# Substitutions in a minibinder against a bacterial MOSC domain-containing protein

The starting design is a 63-residue helical minibinder that rests its first and third helices against a bacterial MOSC domain-containing protein. All structures and effects on binding are computed rather than measured, and may be mistaken.

Target sequence: MMGKIIAIFIRPQVGQPTRALSEVHVVPGRGLEGDHYYLKIGYPERKIDASREVTLVEIESIEAVRRDYKIPLDLGDTRRNLVTQDVPLNHLVGKTFRVGEVTMQGIRLCEPCSHLAELTQQPVLPALVHRGGLRAQVLTEGNLRVGDNIEISEEAQTKSL

Starting design: GPEEEAQDLDNFLDFLDDMTVEKYERYLANGGRDPNVSFPLVPQAEIIELARAQLEFARAQQQ

Computed backbone of the complex, before any changes:
Amino acid sequence: MMGKIIAIFIRPQVGQPTRALSEVHVVPGRGLEGDHYYLKIGYPERKIDASREVTLVEIESIEAVRRDYKIPLDLGDTRRNLVTQDVPLNHLVGKTFRVGEVTMQGIRLCEPCSHLAELTQQPVLPALVHRGGLRAQVLTEGNLRVGDNIEISEEAQTKSL
Amino acid sequence: GPEEEAQDLDNFLDFLDDMTVEKYERYLANGGRDPNVSFPLVPQAEIIELARAQLEFARAQQQ
Repeated sequence: MMGKIIAIFIRPQVGQPTRALSEVHVVPGRGLEGDHYYLKIGYPERKIDASREVTLVEIESIEAVRRDYKIPLDLGDTRRNLVTQDVPLNHLVGKTFRVGEVTMQGIRLCEPCSHLAELTQQPVLPALVHRGGLRAQVLTEGNLRVGDNIEISEEAQTKSL
Repeated sequence: GPEEEAQDLDNFLDFLDDMTVEKYERYLANGGRDPNVSFPLVPQAEIIELARAQLEFARAQQQ
């Protein structure tokens, strides 16, 4: 199965809005260059964890929210780093997968919370439950570009029933 | 369970990433609580500890 990157977002500093990028450098242990996690100078130690390096969300989930709940959710409103197409992200928990030249490992699902509902002023919790995306660890260094392919193993696809 | 606890902690940490100095100060003044946003599976002592640490971080960014 081959999907692709539709959009790339970072948030350079805590408390600031997301910023769209066409390309980004990605480093194990740090995530996306320019993102607040990458910079993390002075972060509380509890907030430093592999599962916080990269977040991903399916464009199909955003489209479903728009269609089924009539919520005008933009790609960056989910505050995830990578918007994907044709990737079953929920199947990738505990699995390695390739994003362009970068290898990542899925860690756990990224569920919506009441904070996201407050930020968007929309009822996004019921709309995104269990399809809010994936938290992943970066395993290899490289550059990512909008339009890059995402490759998953046949094992990850067939474990979904 | 452990999965729900991890999700709630993840959500709390994301919440901290979206706050300003003034919002951290109000949050702490309210005992680490917000009327619209809650994290019931994160111990209250940990909420306060982390919010205080994040406030110090946010203040340092302003200097």

On helix 1, binder D10, D14, D17 and D18 form salt bridges with a basic surface made up of target R11, K47, R52, R79, R108 and R135. Binder F15 and V37 lie against target H115, while helix 3 runs along the target segment from I41 to K47. Each variant is built on and compared with the current lead, initially this design.

## L50->K

Binder L50, on helix 3, rests against target R46. With lysine in its place, predicted affinity is essentially unchanged, and the substitution is not kept. K50 makes no lasting target contact, which suggests that the leucine contact contributes little.

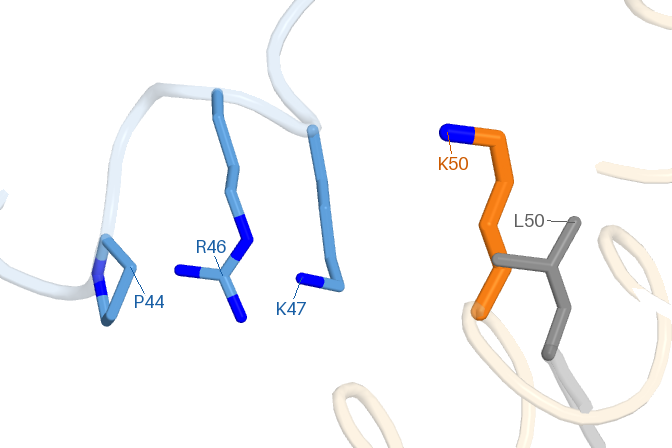
L50->K with target P44, R46 and K47, showing the old side chain in gray, the new one in orange and target residues in blue. Dashes in these pictures mark polar contacts in a single prediction; the discussion ignores those that don't recur across predictions.

## M19->D

Binder M19 sits in the loop after helix 1 and grazes target G15. Aspartate scores far below the current lead. The variant has no reliable placement on the target, so its contacts cannot be interpreted. Methionine may help shape the loop beside binder D17 and D18.

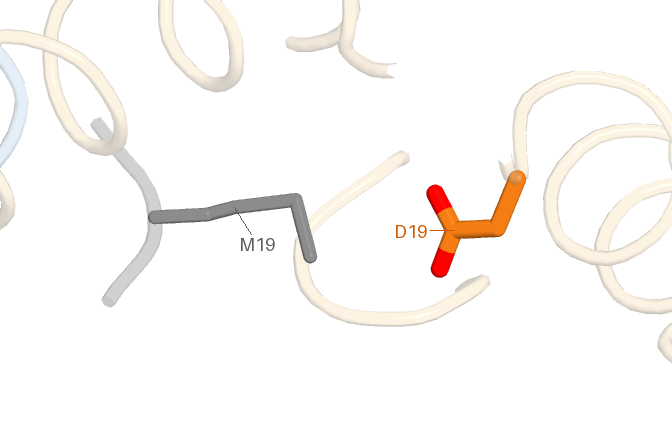
M19->D laid onto the earlier design's pose, with no target residue close enough to draw.

## M19->E

Glutamate replaces the same methionine at the edge of target G15. Predicted affinity decreases sharply, and the binding arrangement is again uncertain. The longer acid does no better than aspartate at replacing methionine, pointing to a problem beyond side-chain reach.

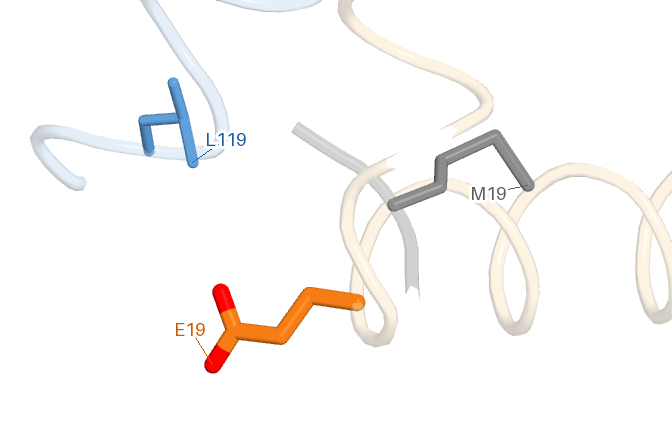
M19->E laid onto the earlier design's pose, with target L119.

## L16->D

Binder L16, on helix 1, makes only marginal contact with target K47. Aspartate is expected to reduce affinity greatly, and no dependable pose emerges. The leucine probably supports the binder's own packing, a role poorly suited to a short, charged side chain.

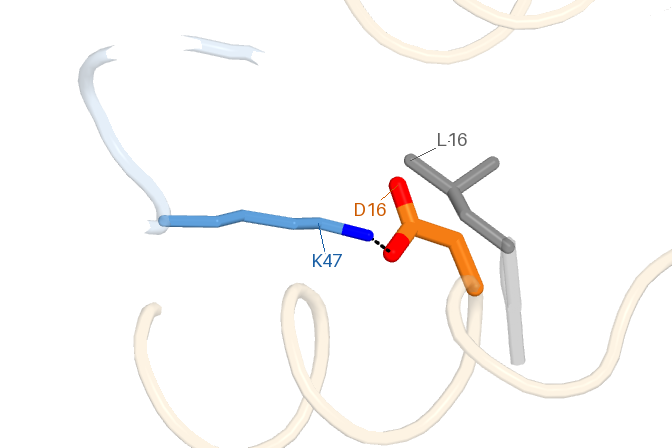
L16->D with target K47.

## V37->G

Binder V37 lies in a loop against target H115. The glycine variant scores level with the current lead and is not retained. Position 37 loses its target contact, and binder E46 and L50 move from target R46 to K47. The valine contact appears dispensable.

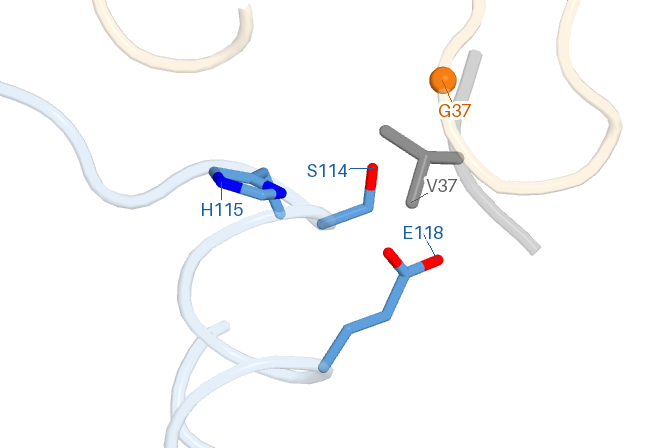
V37->G with target S114, H115 and E118.

## L9->K

Binder L9, on helix 1, brushes target R46. Predicted affinity increases with lysine, and this variant becomes the current lead.

K9 sits near the like-charged target K47, so its own contacts do not explain the gain. Elsewhere, binder D17 switches its salt bridge from target K47 to K40, and binder D18 and E56 gain packing against target R79 and Y43, respectively. Binder E46 loses its salt bridge to target R46. The benefit may come from this wider rearrangement.

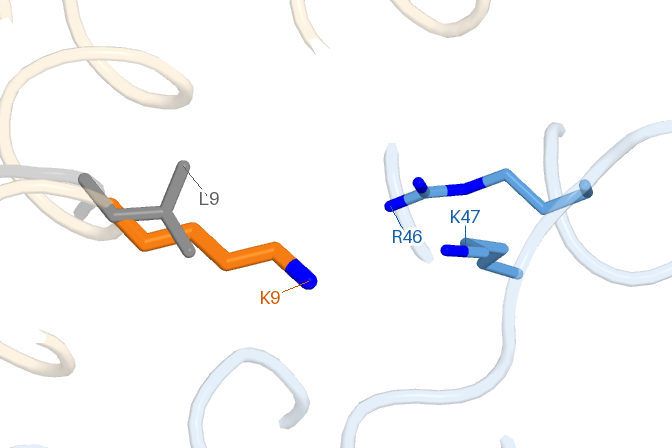
L9->K with target R46 and K47.

## A53->D + F57->Y

Both positions are on helix 3. In the current lead, binder A53 has no persistent target contact, while F57 lies against target L39, K40 and Y43. The double substitution scores above the current lead and is carried forward.

Y57 stays against target K40 and Y43, and D53 lies near the like-charged target E45. On helix 1, binder N11 gains a hydrogen bond to target R135, and binder D10 and D18 settle against target R108 and R11. Tyrosine may suit this partly polar loop, but neither substitution can be credited separately.

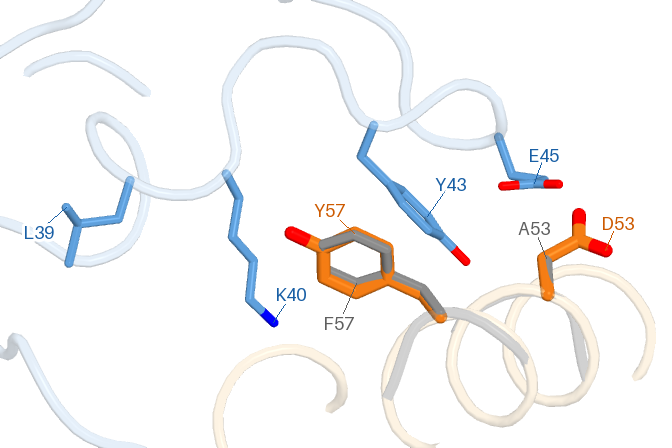
A53->D + F57->Y with target L39, K40, Y43 and E45, the old binder laid onto the new pose.

## L16->F

Binder L16 has no stable target contact in the current lead. Phenylalanine causes a large decrease in predicted affinity. The ring only skims target K47, while binder N11 loses target C113 and R135, and binder F15 loses target H115. Together with the aspartate result, this suggests that both the size and the hydrophobicity of leucine help seat helix 1.

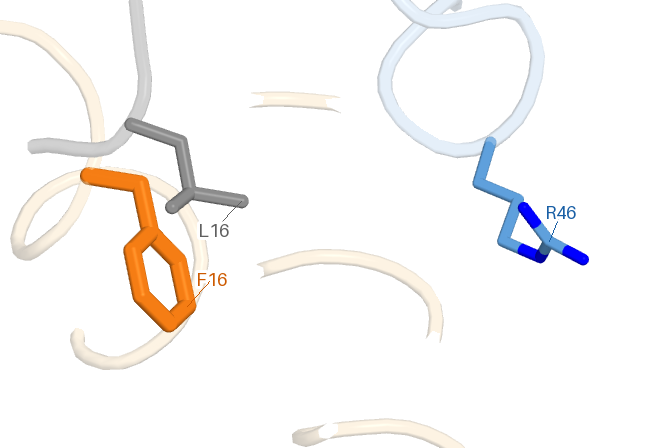
L16->F with target R46.

## Y24->L

Binder Y24, on helix 2, makes no sustained contact with the target. Leucine is expected to enhance affinity greatly, and the variant becomes the current lead.

L24 does not engage the target either. Binder F39 gains contact with target C113, and binder Q54 loses contact with target Y43. These changes hardly account for so large a gain, which may reflect better packing within the binder.

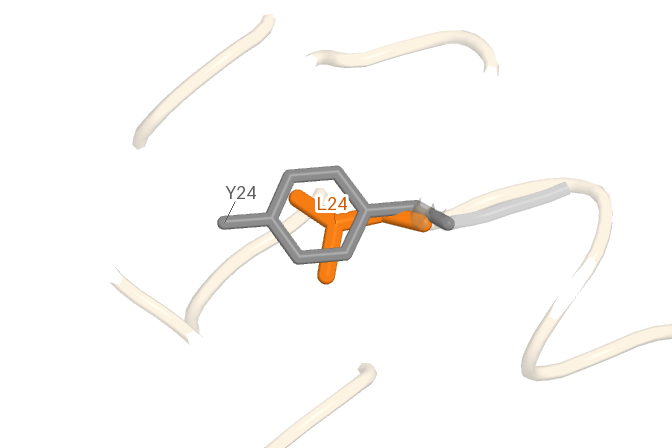
Y24->L, with no target residue close enough to draw.

## D17->N

Binder D17 forms a salt bridge with target R52, hydrogen bonds to target H36 and Y43, and a backbone hydrogen bond with target R11. It also lies against target H36 and K40. Asparagine scores far below the current lead.

Of those contacts, N17 retains only the backbone bond. Since the two side chains are similar in size, the network probably depends on the carboxylate's charge and its ability to accept hydrogen bonds.

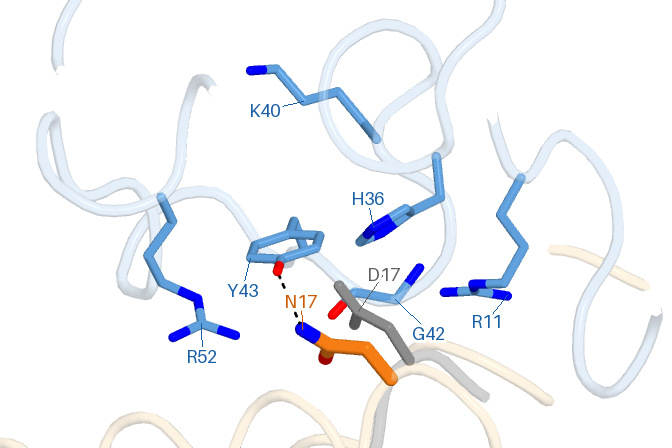
D17->N with target R11, H36, K40, G42, Y43 and R52.

## F15->Y

Binder F15 rests its ring against target H115. Tyrosine leaves predicted affinity about the same and is not adopted. Y15 preserves the contact, and its hydroxyl appears to add nothing.

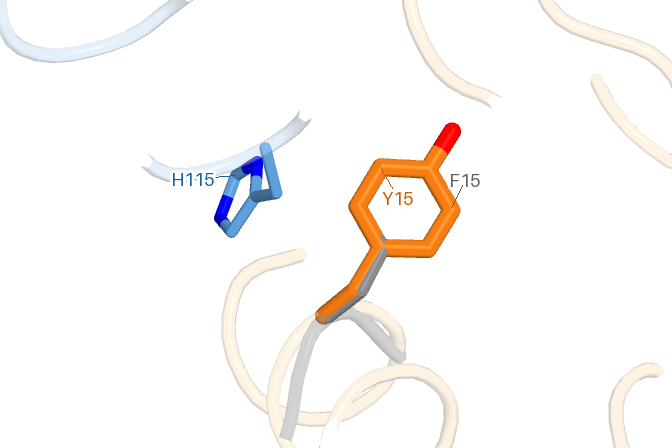
F15->Y with target H115.

## L13->R + Q61->S

Binder L13 lies against target K47 and R52 and has a backbone hydrogen bond to the latter, while binder Q61 just reaches target I41. The pair scores on a par with the current lead, which stays in place.

R13 keeps the contacts with target R52 and adds a salt bridge to target D49, and S61 meets target Y43. Binder E49 and L50, however, lose interactions with target R46 and K47, respectively. Gains and losses may cancel, though the individual effects are unresolved.

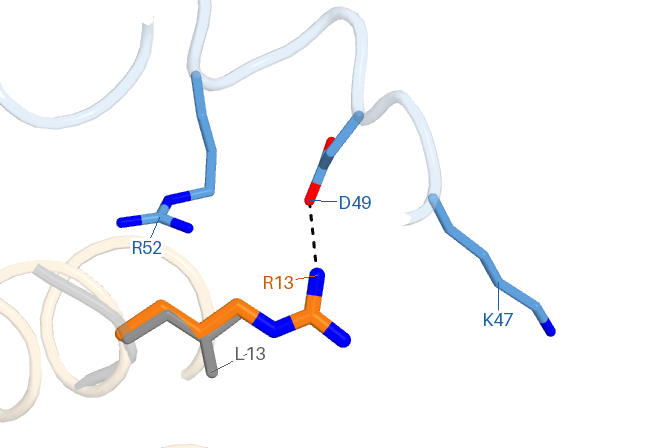
L13->R with target K47, D49 and R52.

## M19->Y

In the current lead, binder M19 lightly contacts target V14. Predicted affinity decreases steeply with tyrosine. Y19 makes the same faint contact, but neighbouring D18 loses its packing against target R11 and its hydrogen bond to the backbone of target G15. As both acids and an aromatic ring fare badly, methionine's flexible, nonpolar chain probably helps position the end of helix 1.

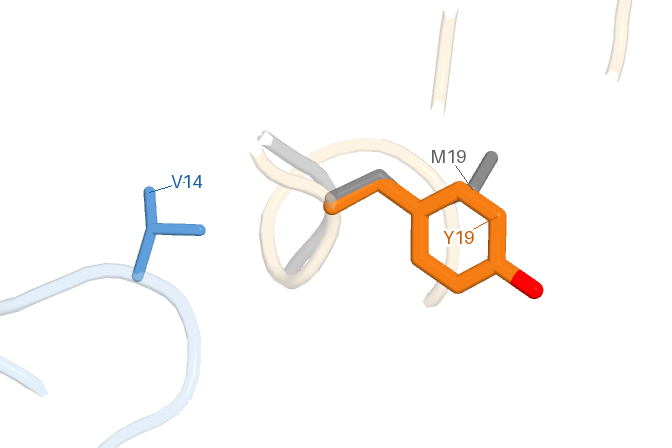
M19->Y with target V14.

## E3->M + N11->L

Binder E3 is at the fringe of target R108 and L109. Binder N11 touches target C113 and forms hydrogen bonds with target R135 and the backbone of target E111. Together, the substitutions are expected to reduce affinity.

M3 finds no lasting partner. L11 lies against target E111 and C113 without the hydrogen bonds, and the binder shifts on the target. Losing those polar contacts is a plausible cause, although an effect of M3 cannot be excluded.

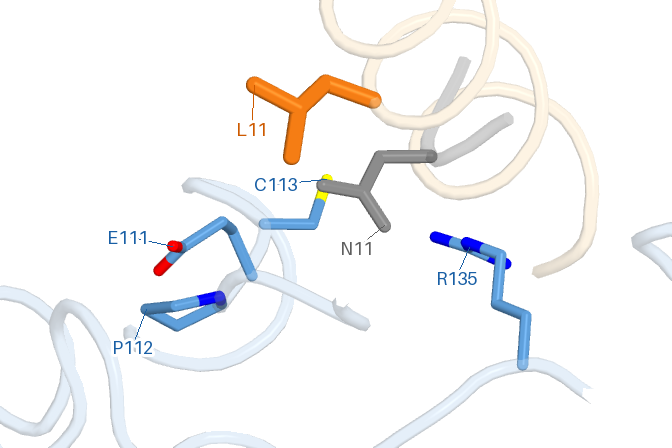
N11->L with target E111, P112, C113 and R135.

## D18->N

Binder D18 forms salt bridges with target R11 and R79, and hydrogen bonds with target H115 and the backbone of target G15. The asparagine variant scores far below the current lead.

N18 still forms hydrogen bonds to both arginines, but the salt bridges disappear. The pose changes, and binder N11 loses target E111 and C113. Neutral hydrogen bonding seems unable to replace charge pairing at this site.

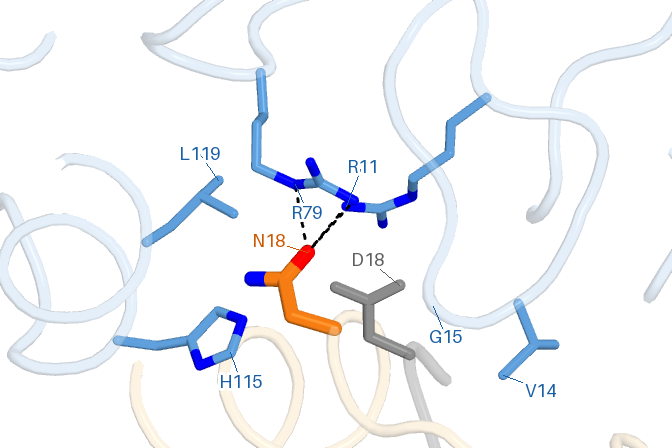
D18->N with target R11, V14, G15, R79, H115 and L119.

## L50->D

Binder L50 now contacts both R46 and K47 of the target. Predicted affinity holds steady with aspartate, and the current lead is retained. D50 forms a salt bridge with target R46 and stays against target K47, adding a backbone hydrogen bond to it. With lysine also making little difference earlier, this position appears tolerant of either charge.

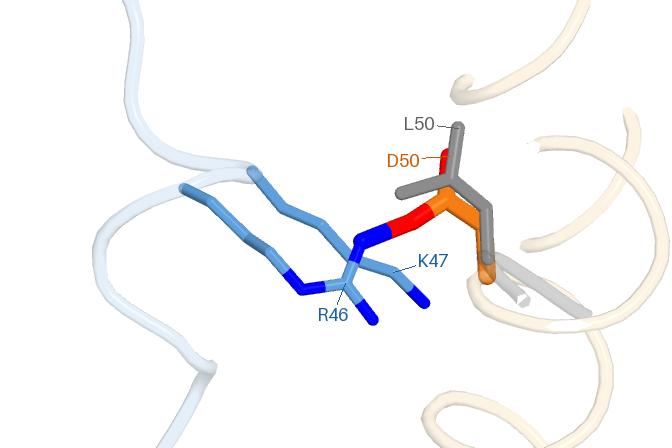
L50->D with target R46 and K47.

## Q54->I

Binder Q54, on helix 3, forms a hydrogen bond with target K47. Isoleucine is expected to reduce affinity severely. I54 leans on target Y43 instead, while binder L13 and D17 lose their backbone hydrogen bonds to target R52 and R11, and binder F39 leaves target C113. Glutamine's polar contact may help keep both interface helices aligned.

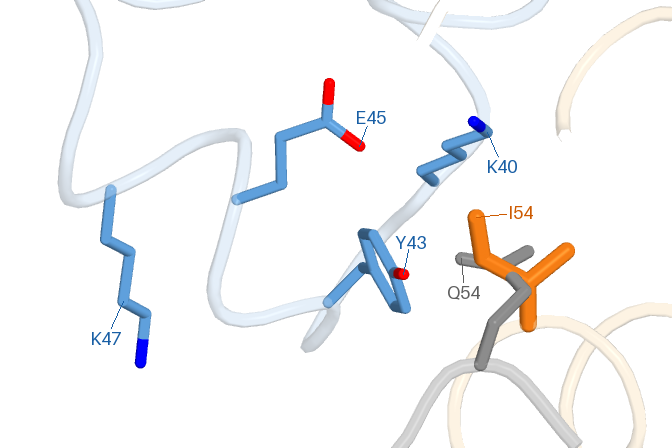
Q54->I with target K40, Y43, E45 and K47.

## Final design and target preferences

The best design of the series carries L9->K + Y24->L + A53->D + F57->Y and scores far above the starting design.

Final sequence: GPEEEAQDKDNFLDFLDDMTVEKLERYLANGGRDPNVSFPLVPQAEIIELARDQLEYARAQQQ

Its interface is predicted with confidence. In this complex, binder D53 forms a salt bridge with target R46, and binder Y57 sits against target K40, G42, Y43 and P44, with a hydrogen bond to the backbone of target I41.

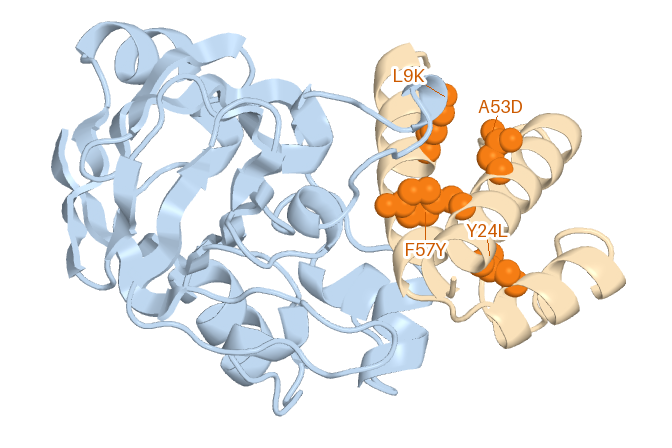
The whole final complex, with the target in pale blue, the binder in pale orange and side chains that differ from the start as orange spheres.

The predictions favor an acidic face on helix 1 set against the target's arginines. Aspartate at binder positions 17 and 18 has the clearest support, since even asparagine greatly reduces predicted affinity. Binder D10 and D14 extend this face toward target R52, R108 and R135, although neither is varied. The predictions also favor hydrogen-bonding amides over aliphatic side chains at binder position 54 and, less certainly, 11. Binder D53 and Y57 are favored as a pair.

Binder positions with little direct contact matter too: the preferred residues are lysine at 9, leucine at 16 and 24, and methionine at 19. Positions 15, 37 and 50 tolerate the substitutions tried, as do 13 and 61 when changed together. On these predictions, a design should avoid neutralizing D17 or D18, replacing the interface amides with hydrophobic residues, and placing acidic or aromatic side chains at 16 or 19.